Fitting a minibinder to a Slackia restriction endonuclease

The surface this binder covers has two neighbouring parts: a loop running into a short helix, and a pair of strands joined by a turn. It belongs to a restriction endonuclease from Slackia, and the sequence shown may be just one domain of that protein.

Target sequence: MNDISIIAQGDGILGALSNGDERAPSVGMPFPTTIVLHEDIVVAGTTHIADLDRILENVEFPVQASFVRDPDNLHDKWAIKVMLGDRRIGFVPCDVNEVLARLMDGGKMITATVFEKEQLGRWTKLHMEVKLVD

Starting binder, 83 residues: QSEEEREYERLFPNFSPEEFRRYIRRRFREWRRKYGPDADADEFYLELDRMLKAFRRVHPGVGSAFERQAYLLIEELEEAERQ

Modelled complex:
Amino acid sequence: MNDISIIAQGDGILGALSNGDERAPSVGMPFPTTIVLHEDIVVAGTTHIADLDRILENVEFPVQASFVRDPDNLHDKWAIKVMLGDRRIGFVPCDVNEVLARLMDGGKMITATVFEKEQLGRWTKLHMEVKLVD
Amino acid sequence: QSEEEREYERLFPNFSPEEFRRYIRRRFREWRRKYGPDADADEFYLELDRMLKAFRRVHPGVGSAFERQAYLLIEELEEAERQ
Repeated sequence: MNDISIIAQGDGILGALSNGDERAPSVGMPFPTTIVLHEDIVVAGTTHIADLDRILENVEFPVQASFVRDPDNLHDKWAIKVMLGDRRIGFVPCDVNEVLARLMDGGKMITATVFEKEQLGRWTKLHMEVKLVD
Repeated sequence: QSEEEREYERLFPNFSPEEFRRYIRRRFREWRRKYGPDADADEFYLELDRMLKAFRRVHPGVGSAFERQAYLLIEELEEAERQ
């Protein structure tokens, strides 16, 4: 482990045991714990994103996405928007979103990485990994 | 193993792409009847993904070409509805 930023970004290189270097991580510094909640779930609602092709045009996978709660959603009070920057690319699927929404409402940090895109006819299937940062 | 996987073992004891495609078509028609012609196709694509994952666990030889054909089948059925 060499840099705090590397550790904070998740699965970057760790194992930077000190090599005698004073820049080694401090003994006793807490490491953030990440817990994989879903290794591979699909972003829902991508067919409703009219400019999705444009949003993804220069995106290289894997890419970090963020979750934004949408509690006033008329169809699902547990709705969670999946965002690339300020652009919505879909929703967390409704069959798995309640636990995630409750964790977020309770103040937990949930991170998402979109790691694969498949074009299946007109459906753009986006695969994401979801982690709890504790 | 899931109840769906057990059902597929019973319904599709041997891999038959044509039988499973007919099953997909039936499931799509049932879904359309339940939710109407304006229902969000994304919801069925997600359902189909779950079905294909379960089917692959029962029949590990299922490859990506078959999966692509399954999604193209839905696209064809939707196009036929618009005509």

The surface spans target residues Val42 to His48 and Glu118 to Lys125, and the binder meets it mainly with its third and fourth helices. Every structure and every effect on binding here is computed, from a model's judgement of the interface, and none is measured. Each trial makes its swaps in the binder and is compared with the best design so far.

Problem: What follows from swapping Asp42 to Glu, in the binder's third helix?

Solution: The predicted effect is positive, and the swap is kept. Asp42 hydrogen-bonds to the backbone of target Gly45, Thr46 and Thr47 and to the Thr47 side chain, while resting against Gly45 and Thr47. Glu keeps all this and also reaches target Trp123. Both acids suit the exposed backbone NH groups typical of a helix's start, and the extra length may improve the fit.

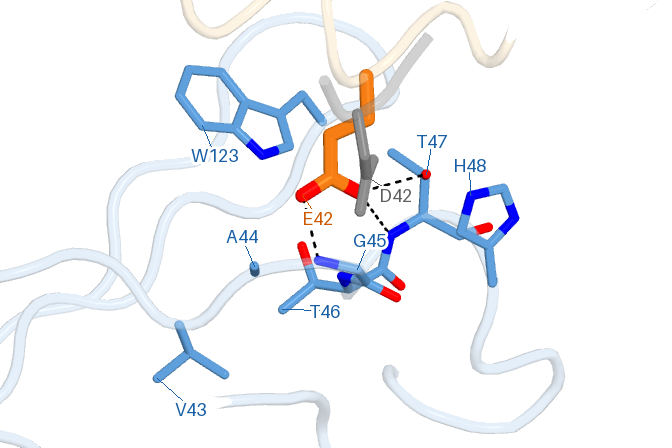
Asp42 to Glu beside target Gly45, Thr46, Thr47 and Trp123, with the old side chain gray, the new one orange and target residues blue. These views use one predicted model apiece and draw its polar contacts as dashes; the text counts only contacts that most of the models share.

Problem: How does Leu72 to Thr, in the fourth helix, fare?

Solution: Predicted binding is essentially unchanged, and Leu stays. Leu72 only grazes target Gly121, and Thr makes no lasting contact, so there seems little to lose.

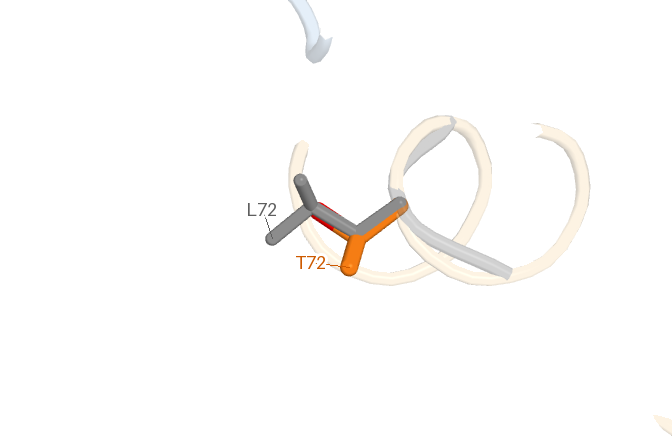
Leu72 to Thr, with the old binder overlaid on the new pose and no target residue near enough to draw.

Problem: What if the charge at position 42 is reversed, with Glu42 to Arg?

Solution: The design is far less likely to bind, by the model, and Glu stays. The variant cannot be placed reliably on the target. Arg is a hydrogen-bond donor, so it probably cannot replace an acid that accepts bonds from the backbone of target Gly45 to Thr47.

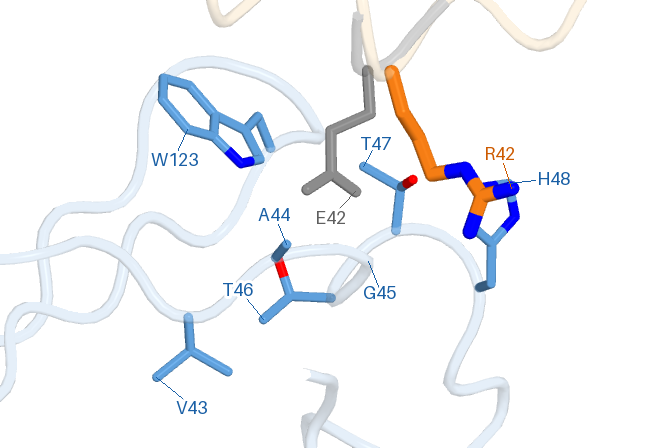
Glu42 to Arg, overlaid on the earlier pose, near target Gly45, Thr46 and Thr47.

Problem: What does Glu78 to Lys do in the fourth helix?

Solution: The predicted effect is strongly negative, and the swap is dropped. Glu78 forms a salt bridge with target Arg122, whereas the Lys variant has no dependable docked position. A likely reason is that repulsion between positive charges replaces the attraction.

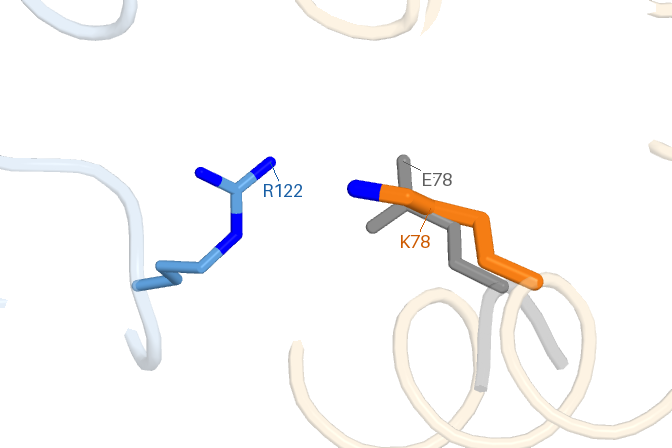
Glu78 to Lys beside target Arg122.

Problem: What comes of Glu75 to Trp, one turn earlier in that helix?

Solution: By the model, binding becomes less likely, so Glu stays. Both side chains lie against target Arg122, but with Trp present, binder Tyr45 loses its hydrogen bond and packing with that arginine, and binder Glu78 loses its salt bridge. The bulky ring may displace Arg122 from these partners.

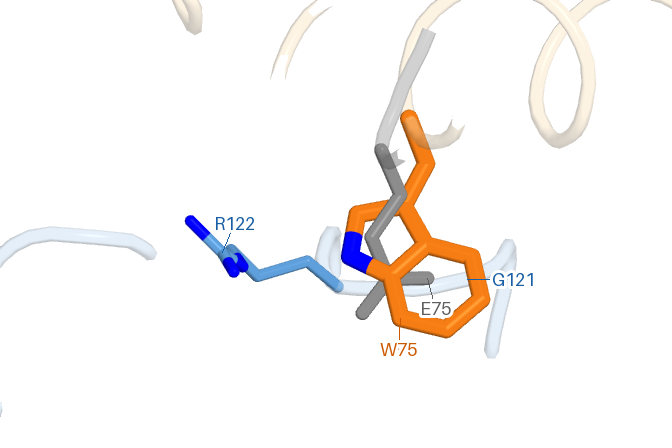
Glu75 to Trp near target Gly121 and Arg122.

Problem: How do Glu42 to Asn and Tyr45 to Met fare together in the third helix?

Solution: The pair has a large negative predicted effect and is discarded. The model finds no convincing arrangement for the complex. Asn lacks the charge that Glu42 brings to the target backbone, and Met lacks the ring and hydroxyl with which Tyr45 meets target Thr47, Arg122 and Trp123. Either loss, or both, could be responsible.

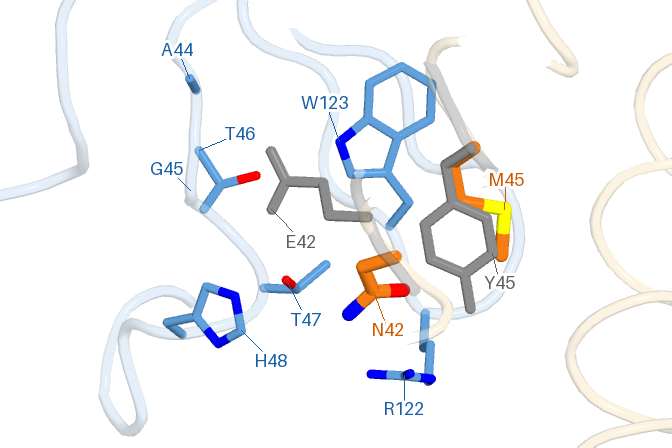
Glu42 to Asn and Tyr45 to Met, overlaid on the earlier pose, near target Gly45, Thr47, Arg122 and Trp123.

Problem: What happens with Asp49 to Thr, further along the third helix?

Solution: The predicted effect is negative, and Asp stays. Its salt bridge with target Lys125 gives way to faint contact between Thr and target Trp123 and Lys125. Binder Tyr71 gains a hydrogen bond to Lys125, but binder Tyr45 lets go of Arg122. The new bond apparently does not make up for these losses.

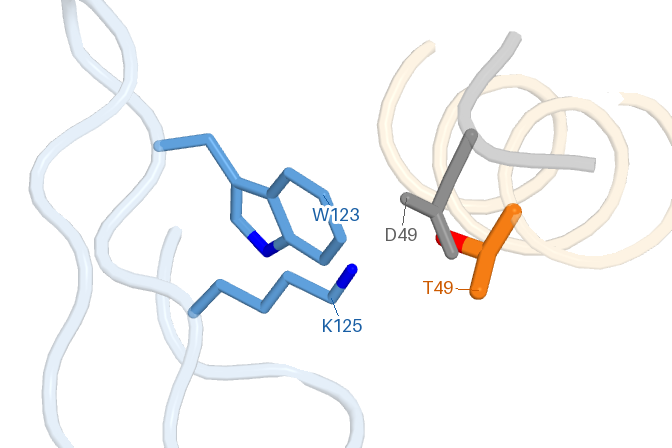
Asp49 to Thr beside target Trp123 and Lys125.

Problem: What is the result of Ala41 to Met, near the start of the third helix?

Solution: The model rates this design much more likely to bind, and it becomes the best design so far. The contacts do not explain why. Ala41 brushes target Arg122, while Met has no persistent target contact. Binder Asp40 stops packing against His48, Glu42 leaves Trp123, Tyr45 loses its hydrogen bond to Arg122, and binder Arg82 comes close to the like-charged Arg122.

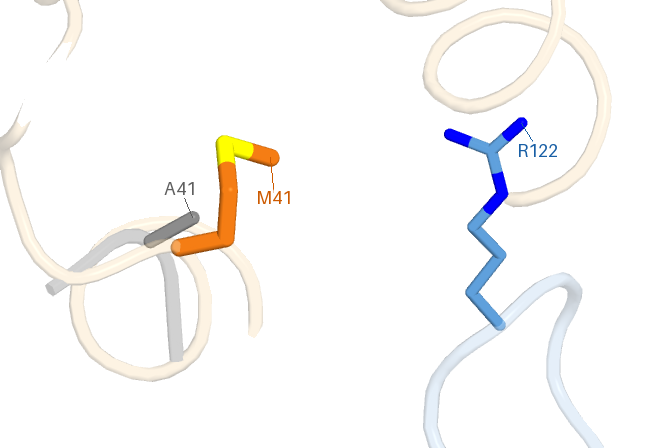
Ala41 to Met near target Arg122.

Problem: What do Leu46 to Phe and Phe55 to Tyr, both in the third helix, do together?

Solution: Their predicted effect is positive, and both are carried forward. Leu46 at this stage touches only target Trp123, while Phe also covers Val42 and Ala44. Binder Glu75 gains packing with Gly121 and a hydrogen bond to the Arg122 backbone. Position 55 has no regular target contact either way. Fuller coverage of a nonpolar patch is a plausible cause, though neither swap is tested alone.

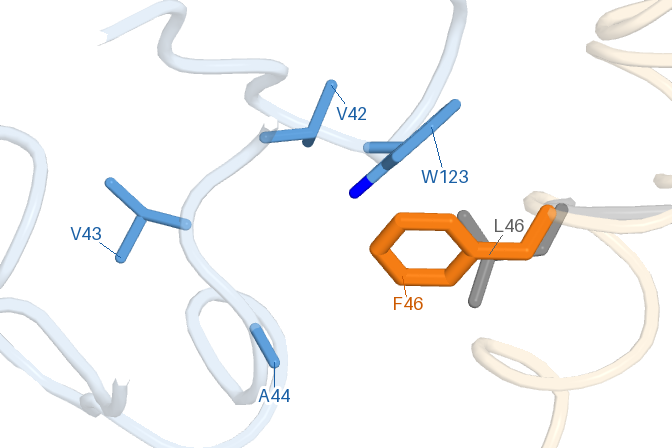
Leu46 to Phe beside target Val42, Ala44 and Trp123.

Problem: How does the design respond to Tyr45 to Trp?

Solution: It is less likely to bind, by the model, and Tyr stays. Tyr45 lies against both target Thr47 and Trp123, whereas Trp keeps only Trp123. The larger ring seems a poorer shape for bridging the two parts of the surface.

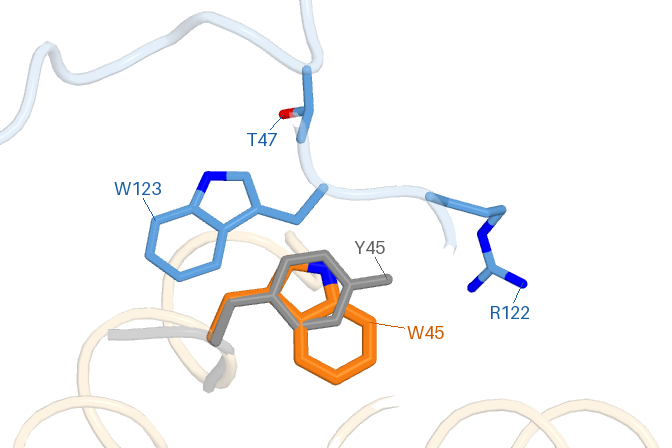
Tyr45 to Trp near target Thr47, Arg122 and Trp123.

Problem: What about Glu42 to Met together with Tyr45 to Ala?

Solution: The predicted effect is severely negative, and neither is kept. No trustworthy model of the complex emerges. Met is a poor substitute for Glu's hydrogen bonds to target Gly45 through Thr47, and Ala is probably too small to span Thr47 and Trp123. Their shares of the loss cannot be separated.

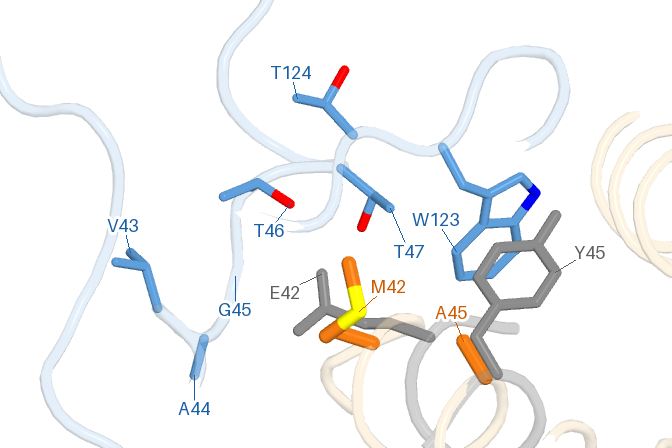
Glu42 to Met and Tyr45 to Ala near target Gly45, Thr46, Thr47 and Trp123.

Problem: Where does Glu42 to Asp lead when paired with Glu79 to Leu in the fourth helix?

Solution: The predicted effect is neutral, and the best design so far stands. Asp still bonds to the backbone of target Gly45 and Thr46, though no longer to Thr47. Leu79 trades a salt bridge with target Arg122 for a light touch, and binder Glu75 loses its bond to the Arg122 backbone. This suggests that either acid can serve at 42 and that the bridge from 79 is dispensable here.

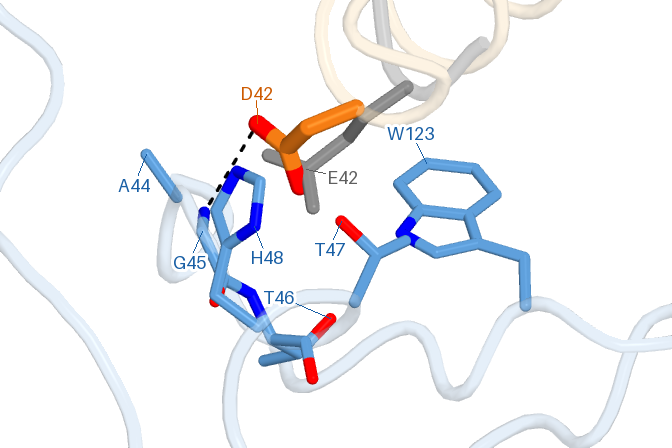
Glu42 to Asp beside target Gly45, Thr46 and Thr47.

Problem: What results from Glu42 to Leu with Arg68 to Glu in the fourth helix?

Solution: Binding is far less likely, by the model, and both swaps are dropped. The variant's placement is too uncertain to read contacts from. Leu cannot hydrogen-bond to the target backbone, which fits the other trials lacking an acid at 42. However, Arg68 rests on target Leu120, and changing it may also contribute.

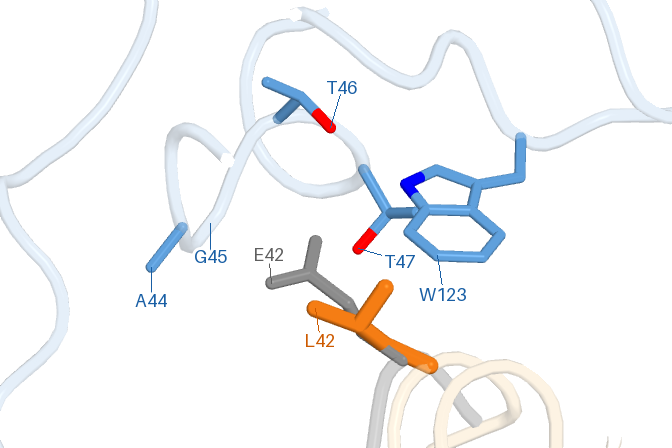
Glu42 to Leu near target Gly45, Thr46 and Thr47.

Problem: What does Asp40 to Glu do in the loop before the third helix?

Solution: It has a negative predicted effect, so Asp stays. Both acids hydrogen-bond to target His48, and the contacts leave the difference unexplained. Asp often caps the start of a helix better than Glu, which might matter here.

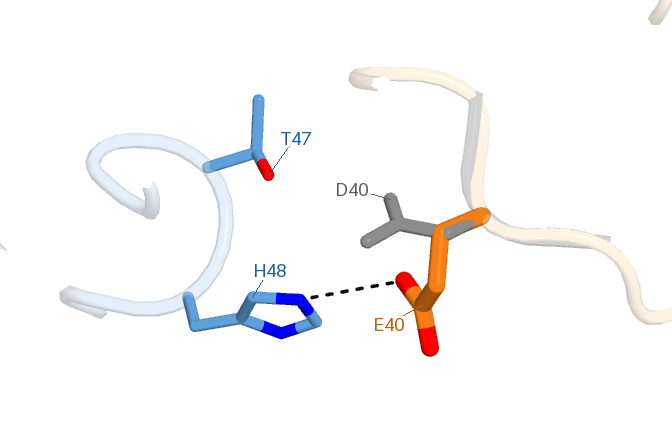
Asp40 to Glu near target Thr47 and His48.

Problem: How does Arg68 to Lys fare?

Solution: The model finds binding about as likely as before, and Arg stays. Its packing against target Leu120 becomes a glancing contact between Lys and target Gln119 and Leu120. Close packing at this edge appears to matter little.

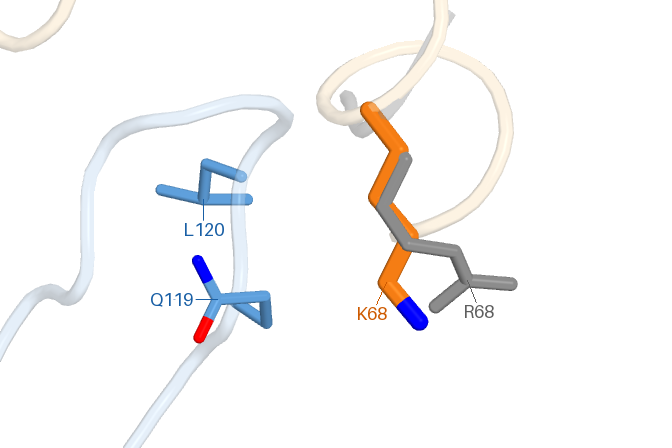
Arg68 to Lys near target Gln119 and Leu120.

Problem: What happens when Glu75 to Asp and Glu78 to Asp are made together?

Solution: The design is more likely to bind, by the model, and both swaps are kept. Asp75 gives up packing against target Gly121 but retains the packing and backbone hydrogen bond with Arg122, and adds a salt bridge to it. Position 78 goes from slight contact with Arg122 to a salt bridge, and binder Tyr45 regains its hydrogen bond there. The shorter acids may jointly hold the arginine in a better position.

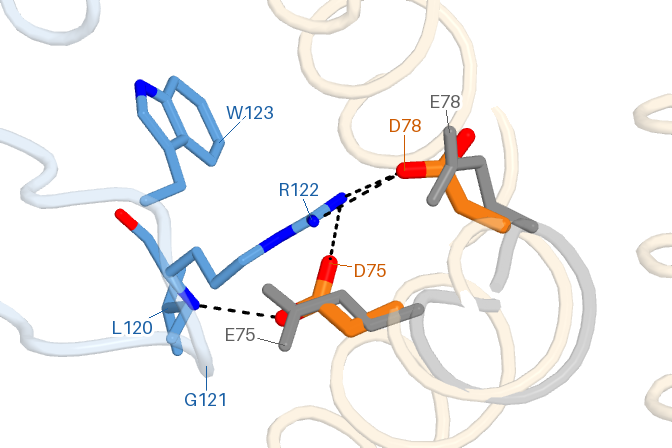
Glu75 to Asp and Glu78 to Asp near target Gly121 and Arg122.

Problem: What follows from Leu72 to Tyr combined with Asp75 to Glu?

Solution: The predicted effect is negative, and neither is kept. Tyr72 settles against target Gly121, which Leu only skims. Glu75 also reaches Gly121 while keeping Asp's contacts with Arg122, and binder Glu67 meets Leu120. However, binder Tyr45 loses its hydrogen bond to Arg122. Added bulk may shift the target's turn, but neither swap can be singled out.

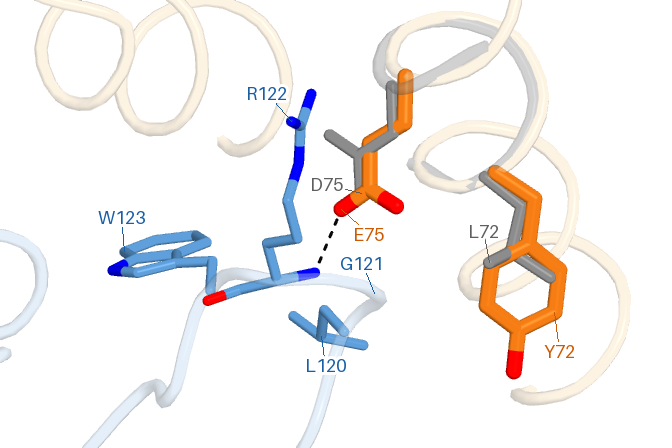
Leu72 to Tyr and Asp75 to Glu near target Leu120, Gly121 and Arg122.

Problem: What is the effect of Phe46 to Gln?

Solution: Binding becomes less likely, by the model, and Phe stays. The ring covers target Val42, Ala44 and Trp123, while Gln makes only marginal contact with Trp123. A polar, flexible side chain seems ill suited to this nonpolar patch.

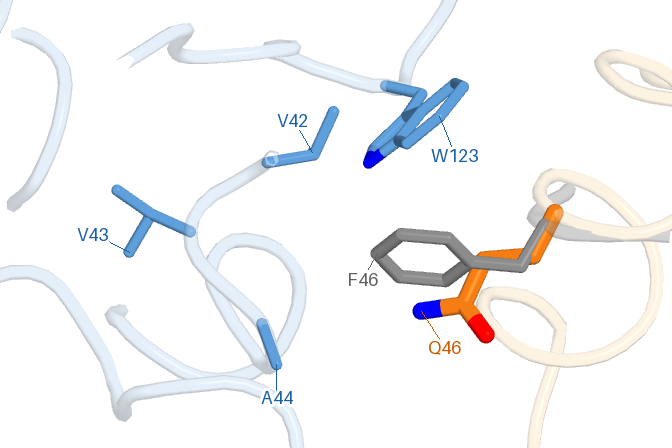
Phe46 to Gln beside target Val42, Ala44 and Trp123.

The best design overall carries Ala41 to Met, Asp42 to Glu, Leu46 to Phe, Phe55 to Tyr, Glu75 to Asp and Glu78 to Asp. The model places it confidently and rates it far more likely to bind than the starting design.

Final binder: QSEEEREYERLFPNFSPEEFRRYIRRRFREWRRKYGPDADMEEFYFELDRMLKAYRRVHPGVGSAFERQAYLLIDELDEAERQ

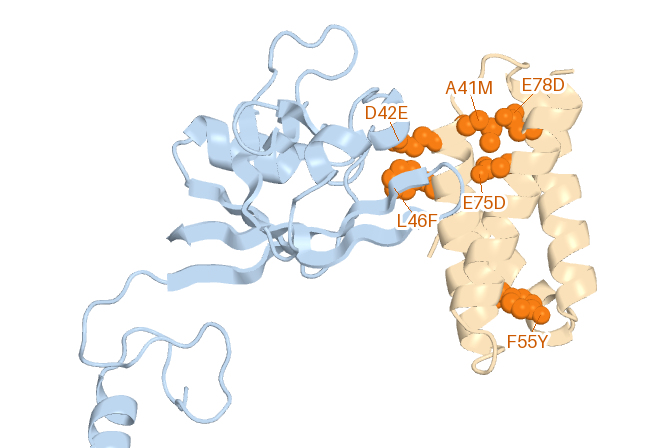
The whole final complex, with the target pale blue, the binder pale orange and side chains that differ from the start shown as orange spheres.

For this target, the predictions favor acidic side chains arranged around a nonpolar centre. Binder position 42 calls for an acid facing the backbone of target Gly45 to Thr47, with Glu ahead of Asp when compared alone. Binder Asp40 meets target His48, Asp49 pairs with Lys125, and Asp75 and Asp78 together hold Arg122. In the centre, binder Tyr45, Phe46 and Tyr71 surround target Trp123 while reaching Thr47, the Val42 and Ala44 patch, and Leu120 respectively, although Tyr71 is never varied. Met41 is also favored, for reasons the contacts do not reveal.

The predictions weigh most heavily against designs that lack an acid at 42 or put Lys at 78. They also disfavor Trp at 45 or 75, Gln at 46, Thr at 49 and Glu at 40. The edges are more forgiving, with Lys at 68 and Thr at 72 making little predicted difference.